# Substitutions at the interface of an antibody Fv with a PqqD family protein

The starting design is an antibody Fv set against a PqqD family protein from Pseudorhodoplanes sp., or possibly one domain of it. All structures and effects described here come from computation and remain unverified by experiment.

Target sequence: MSVTAVGTTGVGVTVDSVLVRDMTVAAAPIDSGVAVLDLRAGNYVALNAVAGEIWFMLSEPRRVNEIFDILAADYGVGRATLLRDVLPFLQTLVDKRLVRPLDRSEIR

Starting design: VH: EVKLQESGPSLVKPSQTLSLTCSVTGDSITRGFWSWIRQFPGNRLEYMGFVTRTGITEYNPSLKSRISITRDTSKNQYYLDLNSVTTEDTAVYYCANLNKGYWGQGTTVTVSS VL: DIELTQSPATLSVTPGNSVSISCRASQSVALSEDFNILFWYQQKSHESPRLLIKYATELVSGIPSRFSGSGSGTDFTLSINSVETEDLAVYFCQQSLNFPYTFGGGTKLEIK

Folding the sequences together gives this model.
Amino acid sequence: MSVTAVGTTGVGVTVDSVLVRDMTVAAAPIDSGVAVLDLRAGNYVALNAVAGEIWFMLSEPRRVNEIFDILAADYGVGRATLLRDVLPFLQTLVDKRLVRPLDRSEIR
Amino acid sequence: EVKLQESGPSLVKPSQTLSLTCSVTGDSITRGFWSWIRQFPGNRLEYMGFVTRTGITEYNPSLKSRISITRDTSKNQYYLDLNSVTTEDTAVYYCANLNKGYWGQGTTVTVSS
Amino acid sequence: DIELTQSPATLSVTPGNSVSISCRASQSVALSEDFNILFWYQQKSHESPRLLIKYATELVSGIPSRFSGSGSGTDFTLSINSVETEDLAVYFCQQSLNFPYTFGGGTKLEIK
């Protein structure tokens, strides 16, 4: 998946982005993964097992490359797959304001 | 038929580390949230924390930095370490997966001199 | 932490009669208006807890239909219609909406 899967015109999530989930967003483990309340849509979103793990990885600020390293180590997937599948997913979470990127002043 | 089985010492001295193993058969710990829960004398249950296949954890703040939950997916096992125990850590310790309703049989751990 | 308060602490019933057990949460355990992250467990003497009801109302496969759950938000009820002698146990509610996850103090069901 390309690093611009979120949109061709906007500044998007990159492998160097530092992300953290909005801790005020209601979420709960469920049988198939994690359910997250999408306040903007008024519905919940069901995250599968892998997506749910990413959600909990983001309980603290994490660089996207760090998420990739964890997933590659434990799922045995290559970087091309992570860029194709995980980067657009992360961009979706940011677009829904379920996750936000930190700027440089927040990281240091 | 999924089976969770706790193992470890039944008696631990104060200030030592309590170490327990949960062995899982019939399902893989590569999916879900694998937990430790304890039950004090008098029936009160306390959720201690969980680990996922990738090693992501959440711990009850009441246990502060005393708790560590780890896993070994190749052995289909996960582990509890509880440091600096006191007599107030005497309880039945369960491994569990709450969302699937899996519970081990529990192991009684007594902290005593 | 979300505190779960169960009432009554102890309940005595003649077999064949029905009972209700209350669980009140200190704050809502609803993920959305119709999706409550609340569970009911049964624990018999010297056994581990057994899941009866998930998401406040969904009966777990293999659990007798005399068990049912109701309520939303902060107020929940476990009902047992036509109690049987094997229902002697302690019953717990449990929430997984907000970490740390918490359990109610339990309700002991005694059979007369």

Numbering is sequential along each chain. Antibody residues are marked HC (heavy chain) or LC (light chain), and unmarked residues belong to the target.

The heavy chain lies across the target's helices, with HC Phe33, HC Phe50 and HC Ile56 gathered around Phe56. HC Thr52 and HC Thr54 hydrogen-bond to Glu53, and HC Arg71 pairs with Asp74. The light chain and CDR-H3 cover the stretch from Ala26 to Asp31, while CDR-L1 also reaches Tyr44. Each mutant is compared with the template, the best design up to that point.

## The Glu53 helix and the edge of CDR-L1

Under HC Thr52Trp, predicted affinity moves sharply downward. The CDR-H2 threonine packs and hydrogen-bonds against Glu53, whereas the mutant cannot be placed reliably. The broad, rigid indole may not fit beside the helix.

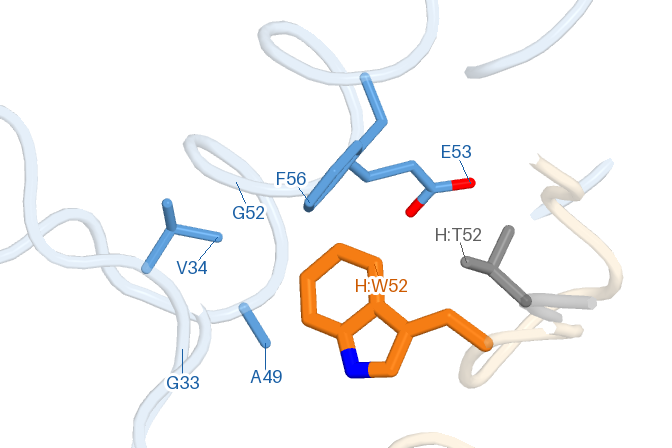
HC Thr52Trp near Ala49, Glu53 and Phe56, with the old side chain gray, the new one orange and target residues blue. Dashes in these pictures mark polar contacts in a single prediction; the text counts only contacts that most of the models share.

The modelled interaction between the target and the HC Thr52Tyr mutant is essentially unaffected. Tyrosine gives up the hydrogen bond to Glu53, but bonds to the Ala49 backbone and rests on Gly52, Glu53 and Phe56. Nearby, HC Arg53 trades its bond to the Asp74 backbone for a salt bridge with Glu53. Gains and losses appear to cancel.

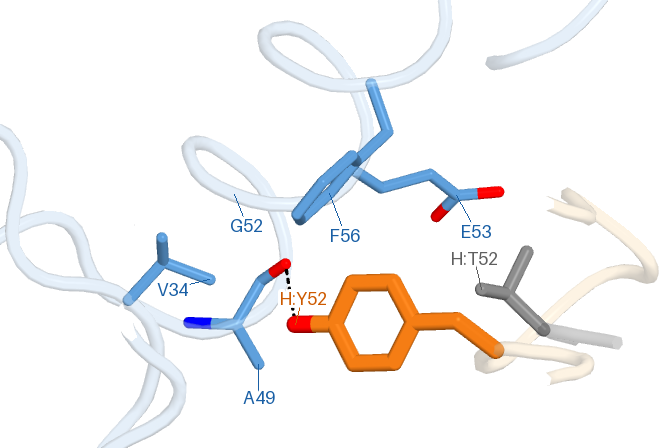
HC Thr52Tyr beside Ala49, Gly52, Glu53 and Phe56.

When LC Ser32Asn is introduced into the template, predicted binding holds steady. Both small polar side chains only graze Leu37 and Tyr44 from CDR-L1, so little is at stake.

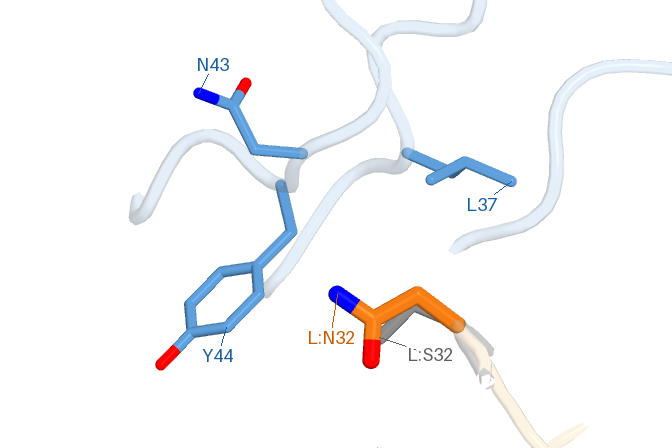
LC Ser32Asn near Leu37, Asn43 and Tyr44.

The computed effect of HC Thr52Arg on binding is an improvement. Arginine still packs on Glu53, replaces the threonine's hydrogen bond with a salt bridge, and reaches the Ala49 backbone. HC Glu58 also gains a salt bridge with Arg21. A flexible side chain with a positive tip probably suits this acidic spot, and the mutant becomes the template.

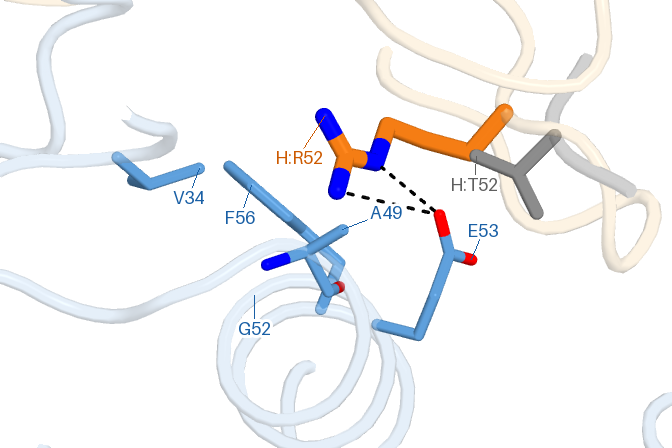
HC Thr52Arg beside Ala49, Glu53 and Phe56.

## The Tyr44 patch and the interface rim

Under LC Leu31Trp, expected affinity falls steeply. This CDR-L1 leucine sits against Ala35, Leu37 and Tyr44, and with tryptophan no dependable binding arrangement emerges. The patch may lack room for so large a ring.

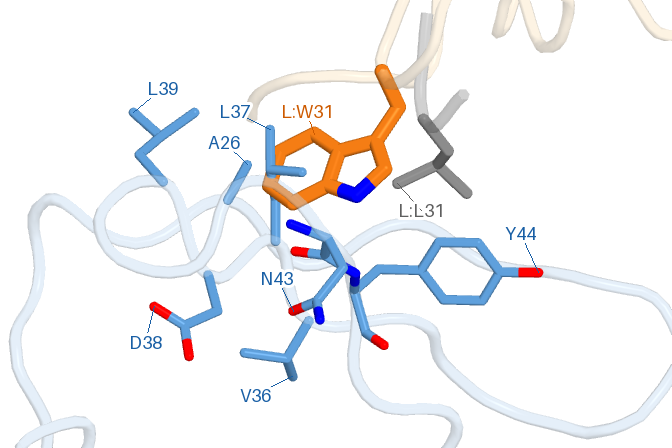
LC Leu31Trp, laid onto the template's pose, near Leu37, Leu39 and Tyr44.

The predicted interaction with the HC Arg31Asn mutant is about the same as with the template. The CDR-H1 arginine has no lasting contact, and the shorter asparagine settles against Ala49. However, HC Arg52 loses its bond to the Ala49 backbone and LC Glu58 comes near the like-charged Asp31, which may offset any gain.

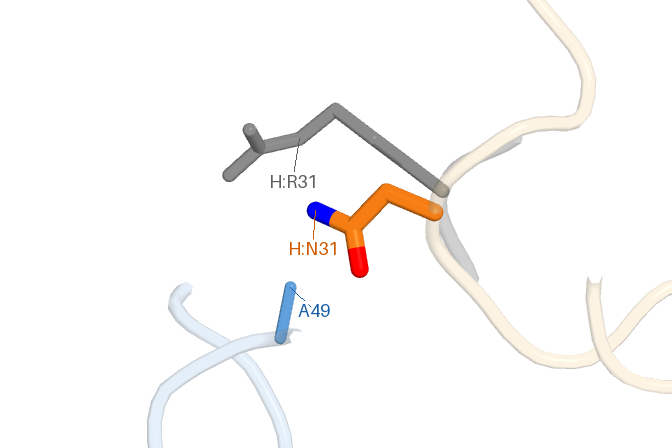
HC Arg31Asn next to Ala49.

When LC Leu31Phe is introduced, modelled binding declines markedly. The leucine's packing on Ala35, Leu37 and Tyr44 gives way to an uncertain placement of the Fv. Phenylalanine is also hydrophobic, which suggests that shape matters here.

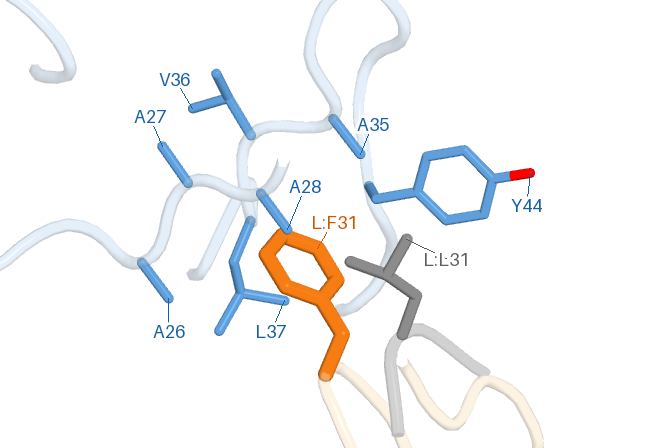
LC Leu31Phe near Ala35, Leu37 and Tyr44.

The predicted effect of LC Asn98Lys on binding is neutral. The CDR-L3 asparagine only brushes Ala26, and lysine finds no steady partner, so its charge probably goes unused. Elsewhere, HC Arg52 exchanges its Ala49 hydrogen bond for packing on Phe56.

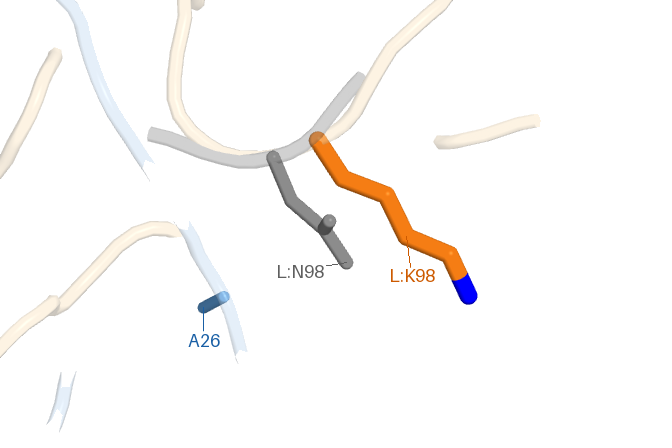
LC Asn98Lys near Ala26.

## The hydrophobic surfaces at Phe56 and Tyr44

Under HC Glu58Ile, computed affinity moves upward. The CDR-H2 glutamate pairs with Arg21, hydrogen-bonds to Ser59 and touches Phe56, and isoleucine keeps only the last of these. The lost contacts do not explain the gain, but a nonpolar side chain may suit the aromatic ring better and avoid the cost of stripping water from a carboxylate. This mutant becomes the template.

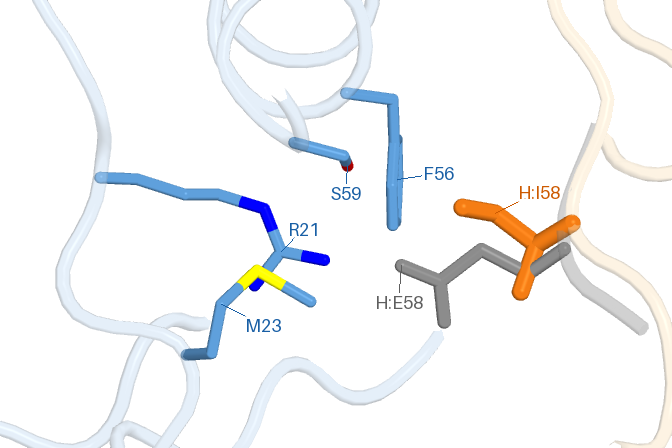
HC Glu58Ile near Arg21, Phe56 and Ser59.

On this template, the predicted interaction with the LC Leu31Trp mutant suffers heavily. Leucine still rests on Ala35, Leu37 and Tyr44, and tryptophan again leaves the complex poorly defined, consistent with a local problem of fit.

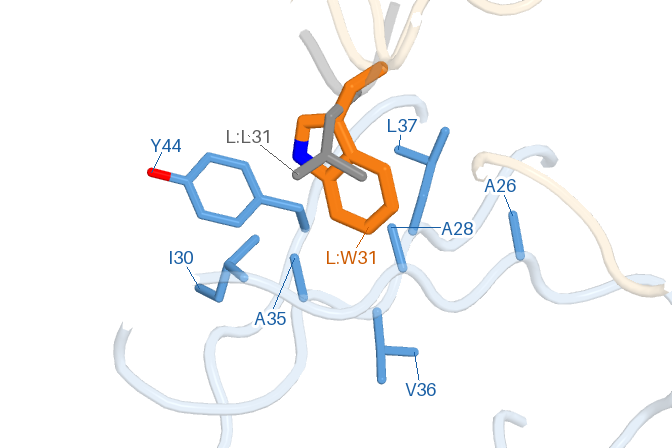
LC Leu31Trp near Ala35, Leu37 and Tyr44.

When LC Leu31Phe is introduced into the same template, expected binding drops sharply. This time the ring is placed, keeping the leucine's partners and adding Val36. The contacts do not account for the loss, although a flat ring may fit less comfortably than a branched aliphatic chain.

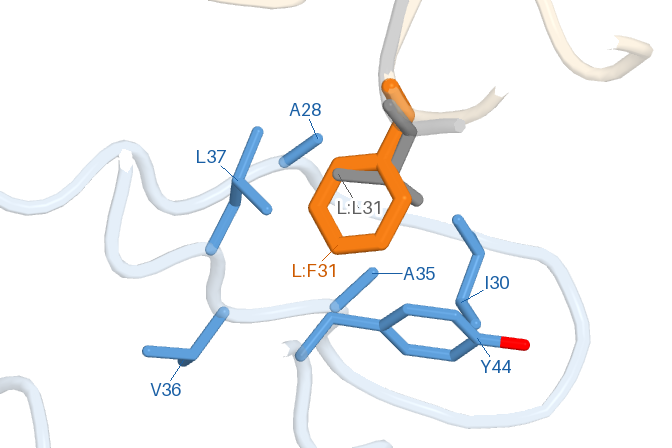
LC Leu31Phe beside Ala35, Val36, Leu37 and Tyr44.

The modelled effect of HC Phe50Tyr on binding is a large reduction. The CDR-H2 phenylalanine packs against Phe56, while the mutant has no reliable pose. The only addition is a hydroxyl, which may be crowded or lack a partner in this nonpolar cluster.

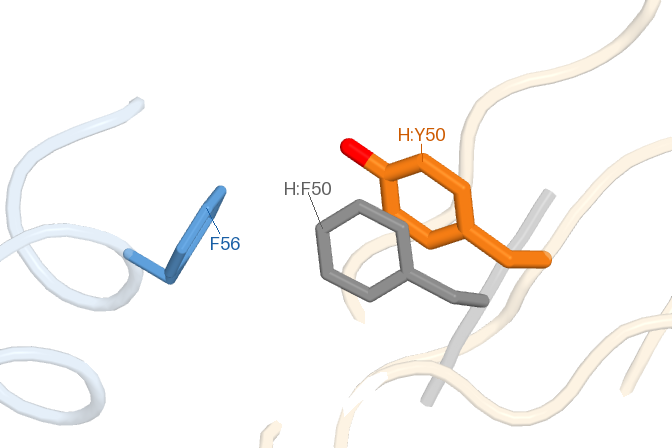
HC Phe50Tyr next to Phe56.

## Around Pro29, Asp31 and Glu53

Under HC Lys100Arg, predicted affinity scarcely moves. The CDR-H3 lysine makes no steady contact, and arginine just skims the target's Ser32. HC Arg52 and HC Asn99 gain hydrogen bonds to the backbone of this target loop, but LC Lys54 and LC Tyr55 release the Asp31 side chain, apparently an even trade.

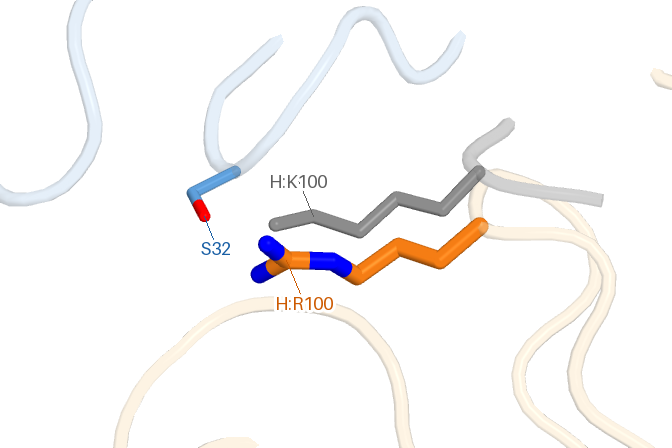
HC Lys100Arg near the target's Ser32.

The computed interaction with the HC Arg52Phe mutant suffers severely. Phenylalanine can reproduce neither the salt bridge to Glu53 nor the hydrogen bond to the Ala49 backbone, and no trustworthy pose results. Since tyrosine was tolerated on an earlier template and tryptophan was not, the site seems to need a well-placed polar tip on a side chain that fits.

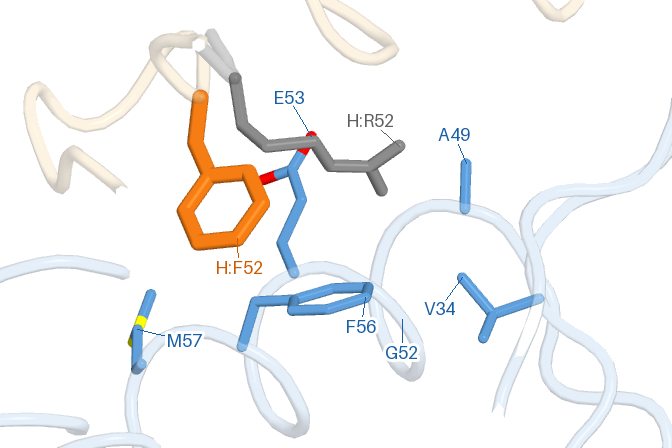
HC Arg52Phe beside Ala49, Glu53 and Phe56.

When HC Arg31Asn and LC Phe35Met/Ile37Gln/Tyr55Ile are introduced together, predicted binding improves. In CDR-L1, LC Gln37 keeps the isoleucine's packing on Ala28 and adds a hydrogen bond to the Pro29 backbone, while LC Met35 only grazes Ile30 and Tyr44, where phenylalanine had packed. In CDR-L2, LC Ile55 gives up the tyrosine's packing and hydrogen bonds at Asp31. HC Asn31 gains contact with Ala49, as it did when tested alone to neutral effect.

Satisfying a backbone group at the interface is a plausible benefit, but no single substitution can be credited. The combination becomes the template.

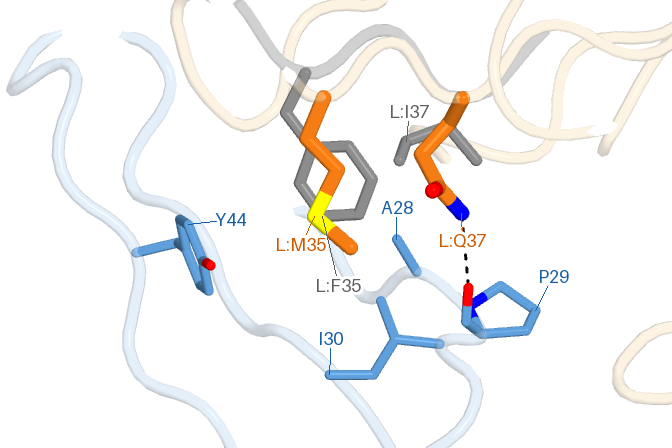
LC Phe35Met/Ile37Gln near Ala28, Pro29, Ile30 and Tyr44.

The expected effect of LC Tyr101Arg on binding is a steep reduction. The CDR-L3 tyrosine lies against Pro29 and hydrogen-bonds to the Ala27 backbone, whereas the mutant cannot be positioned with confidence. Arginine probably loses the favorable packing of ring on proline and brings a charge to an uncharged strand.

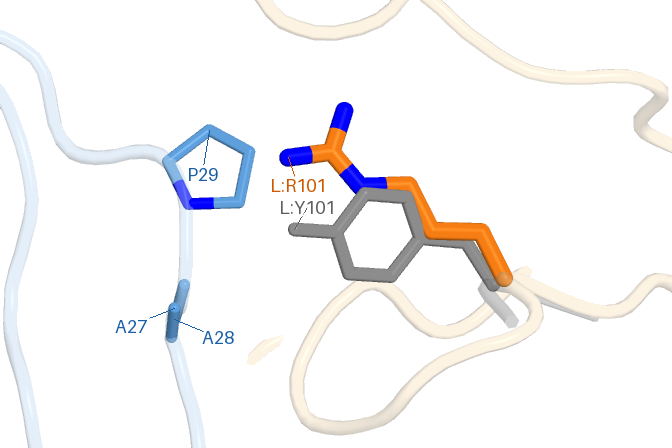
LC Tyr101Arg, laid onto the template's pose, near Ala27, Ala28 and Pro29.

## The interface as a whole

The best design carries HC Arg31Asn/Thr52Arg/Glu58Ile and LC Phe35Met/Ile37Gln/Tyr55Ile. It is predicted to bind far better than the starting design, and its interface is modelled with confidence.

Final design: VH: EVKLQESGPSLVKPSQTLSLTCSVTGDSITNGFWSWIRQFPGNRLEYMGFVRRTGITIYNPSLKSRISITRDTSKNQYYLDLNSVTTEDTAVYYCANLNKGYWGQGTTVTVSS VL: DIELTQSPATLSVTPGNSVSISCRASQSVALSEDMNQLFWYQQKSHESPRLLIKIATELVSGIPSRFSGSGSGTDFTLSINSVETEDLAVYFCQQSLNFPYTFGGGTKLEIK

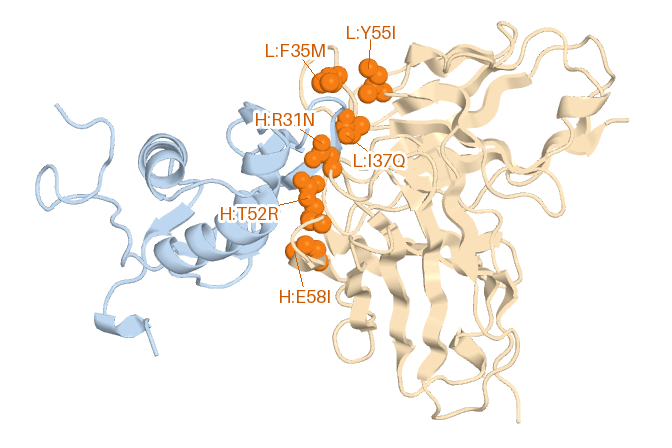
The final complex, with the target pale blue, the Fv pale orange and the side chains that differ from the start as orange spheres.

On the helical face, the predictions favor a nonpolar cluster around Phe56, formed by HC Phe33, HC Phe50, HC Ile56 and HC Ile58. Beside it they favor a long, positive side chain at HC 52 to meet Glu53. HC Thr54 on Glu53, HC Arg71 on Asp74 and LC Lys54 on Asp31 also engage the target's acidic groups, though these positions are untested.

Along the strands, the predictions favor leucine at LC 31, against Ala35, Leu37 and Tyr44, and tyrosine at LC 101, against Pro29. Backbone hydrogen bonds from LC Tyr101, LC Gln37 and HC Asn99 hold the stretch from Ala27 to Ile30, with the glutamine supported only as part of a combination.

The changes to avoid in these models are tryptophan or phenylalanine at LC 31 or HC 52, an added hydroxyl at HC 50, and arginine at LC 101. Single polar exchanges at the rim, at HC 31, HC 100, LC 32 and LC 98, are predicted to make little difference.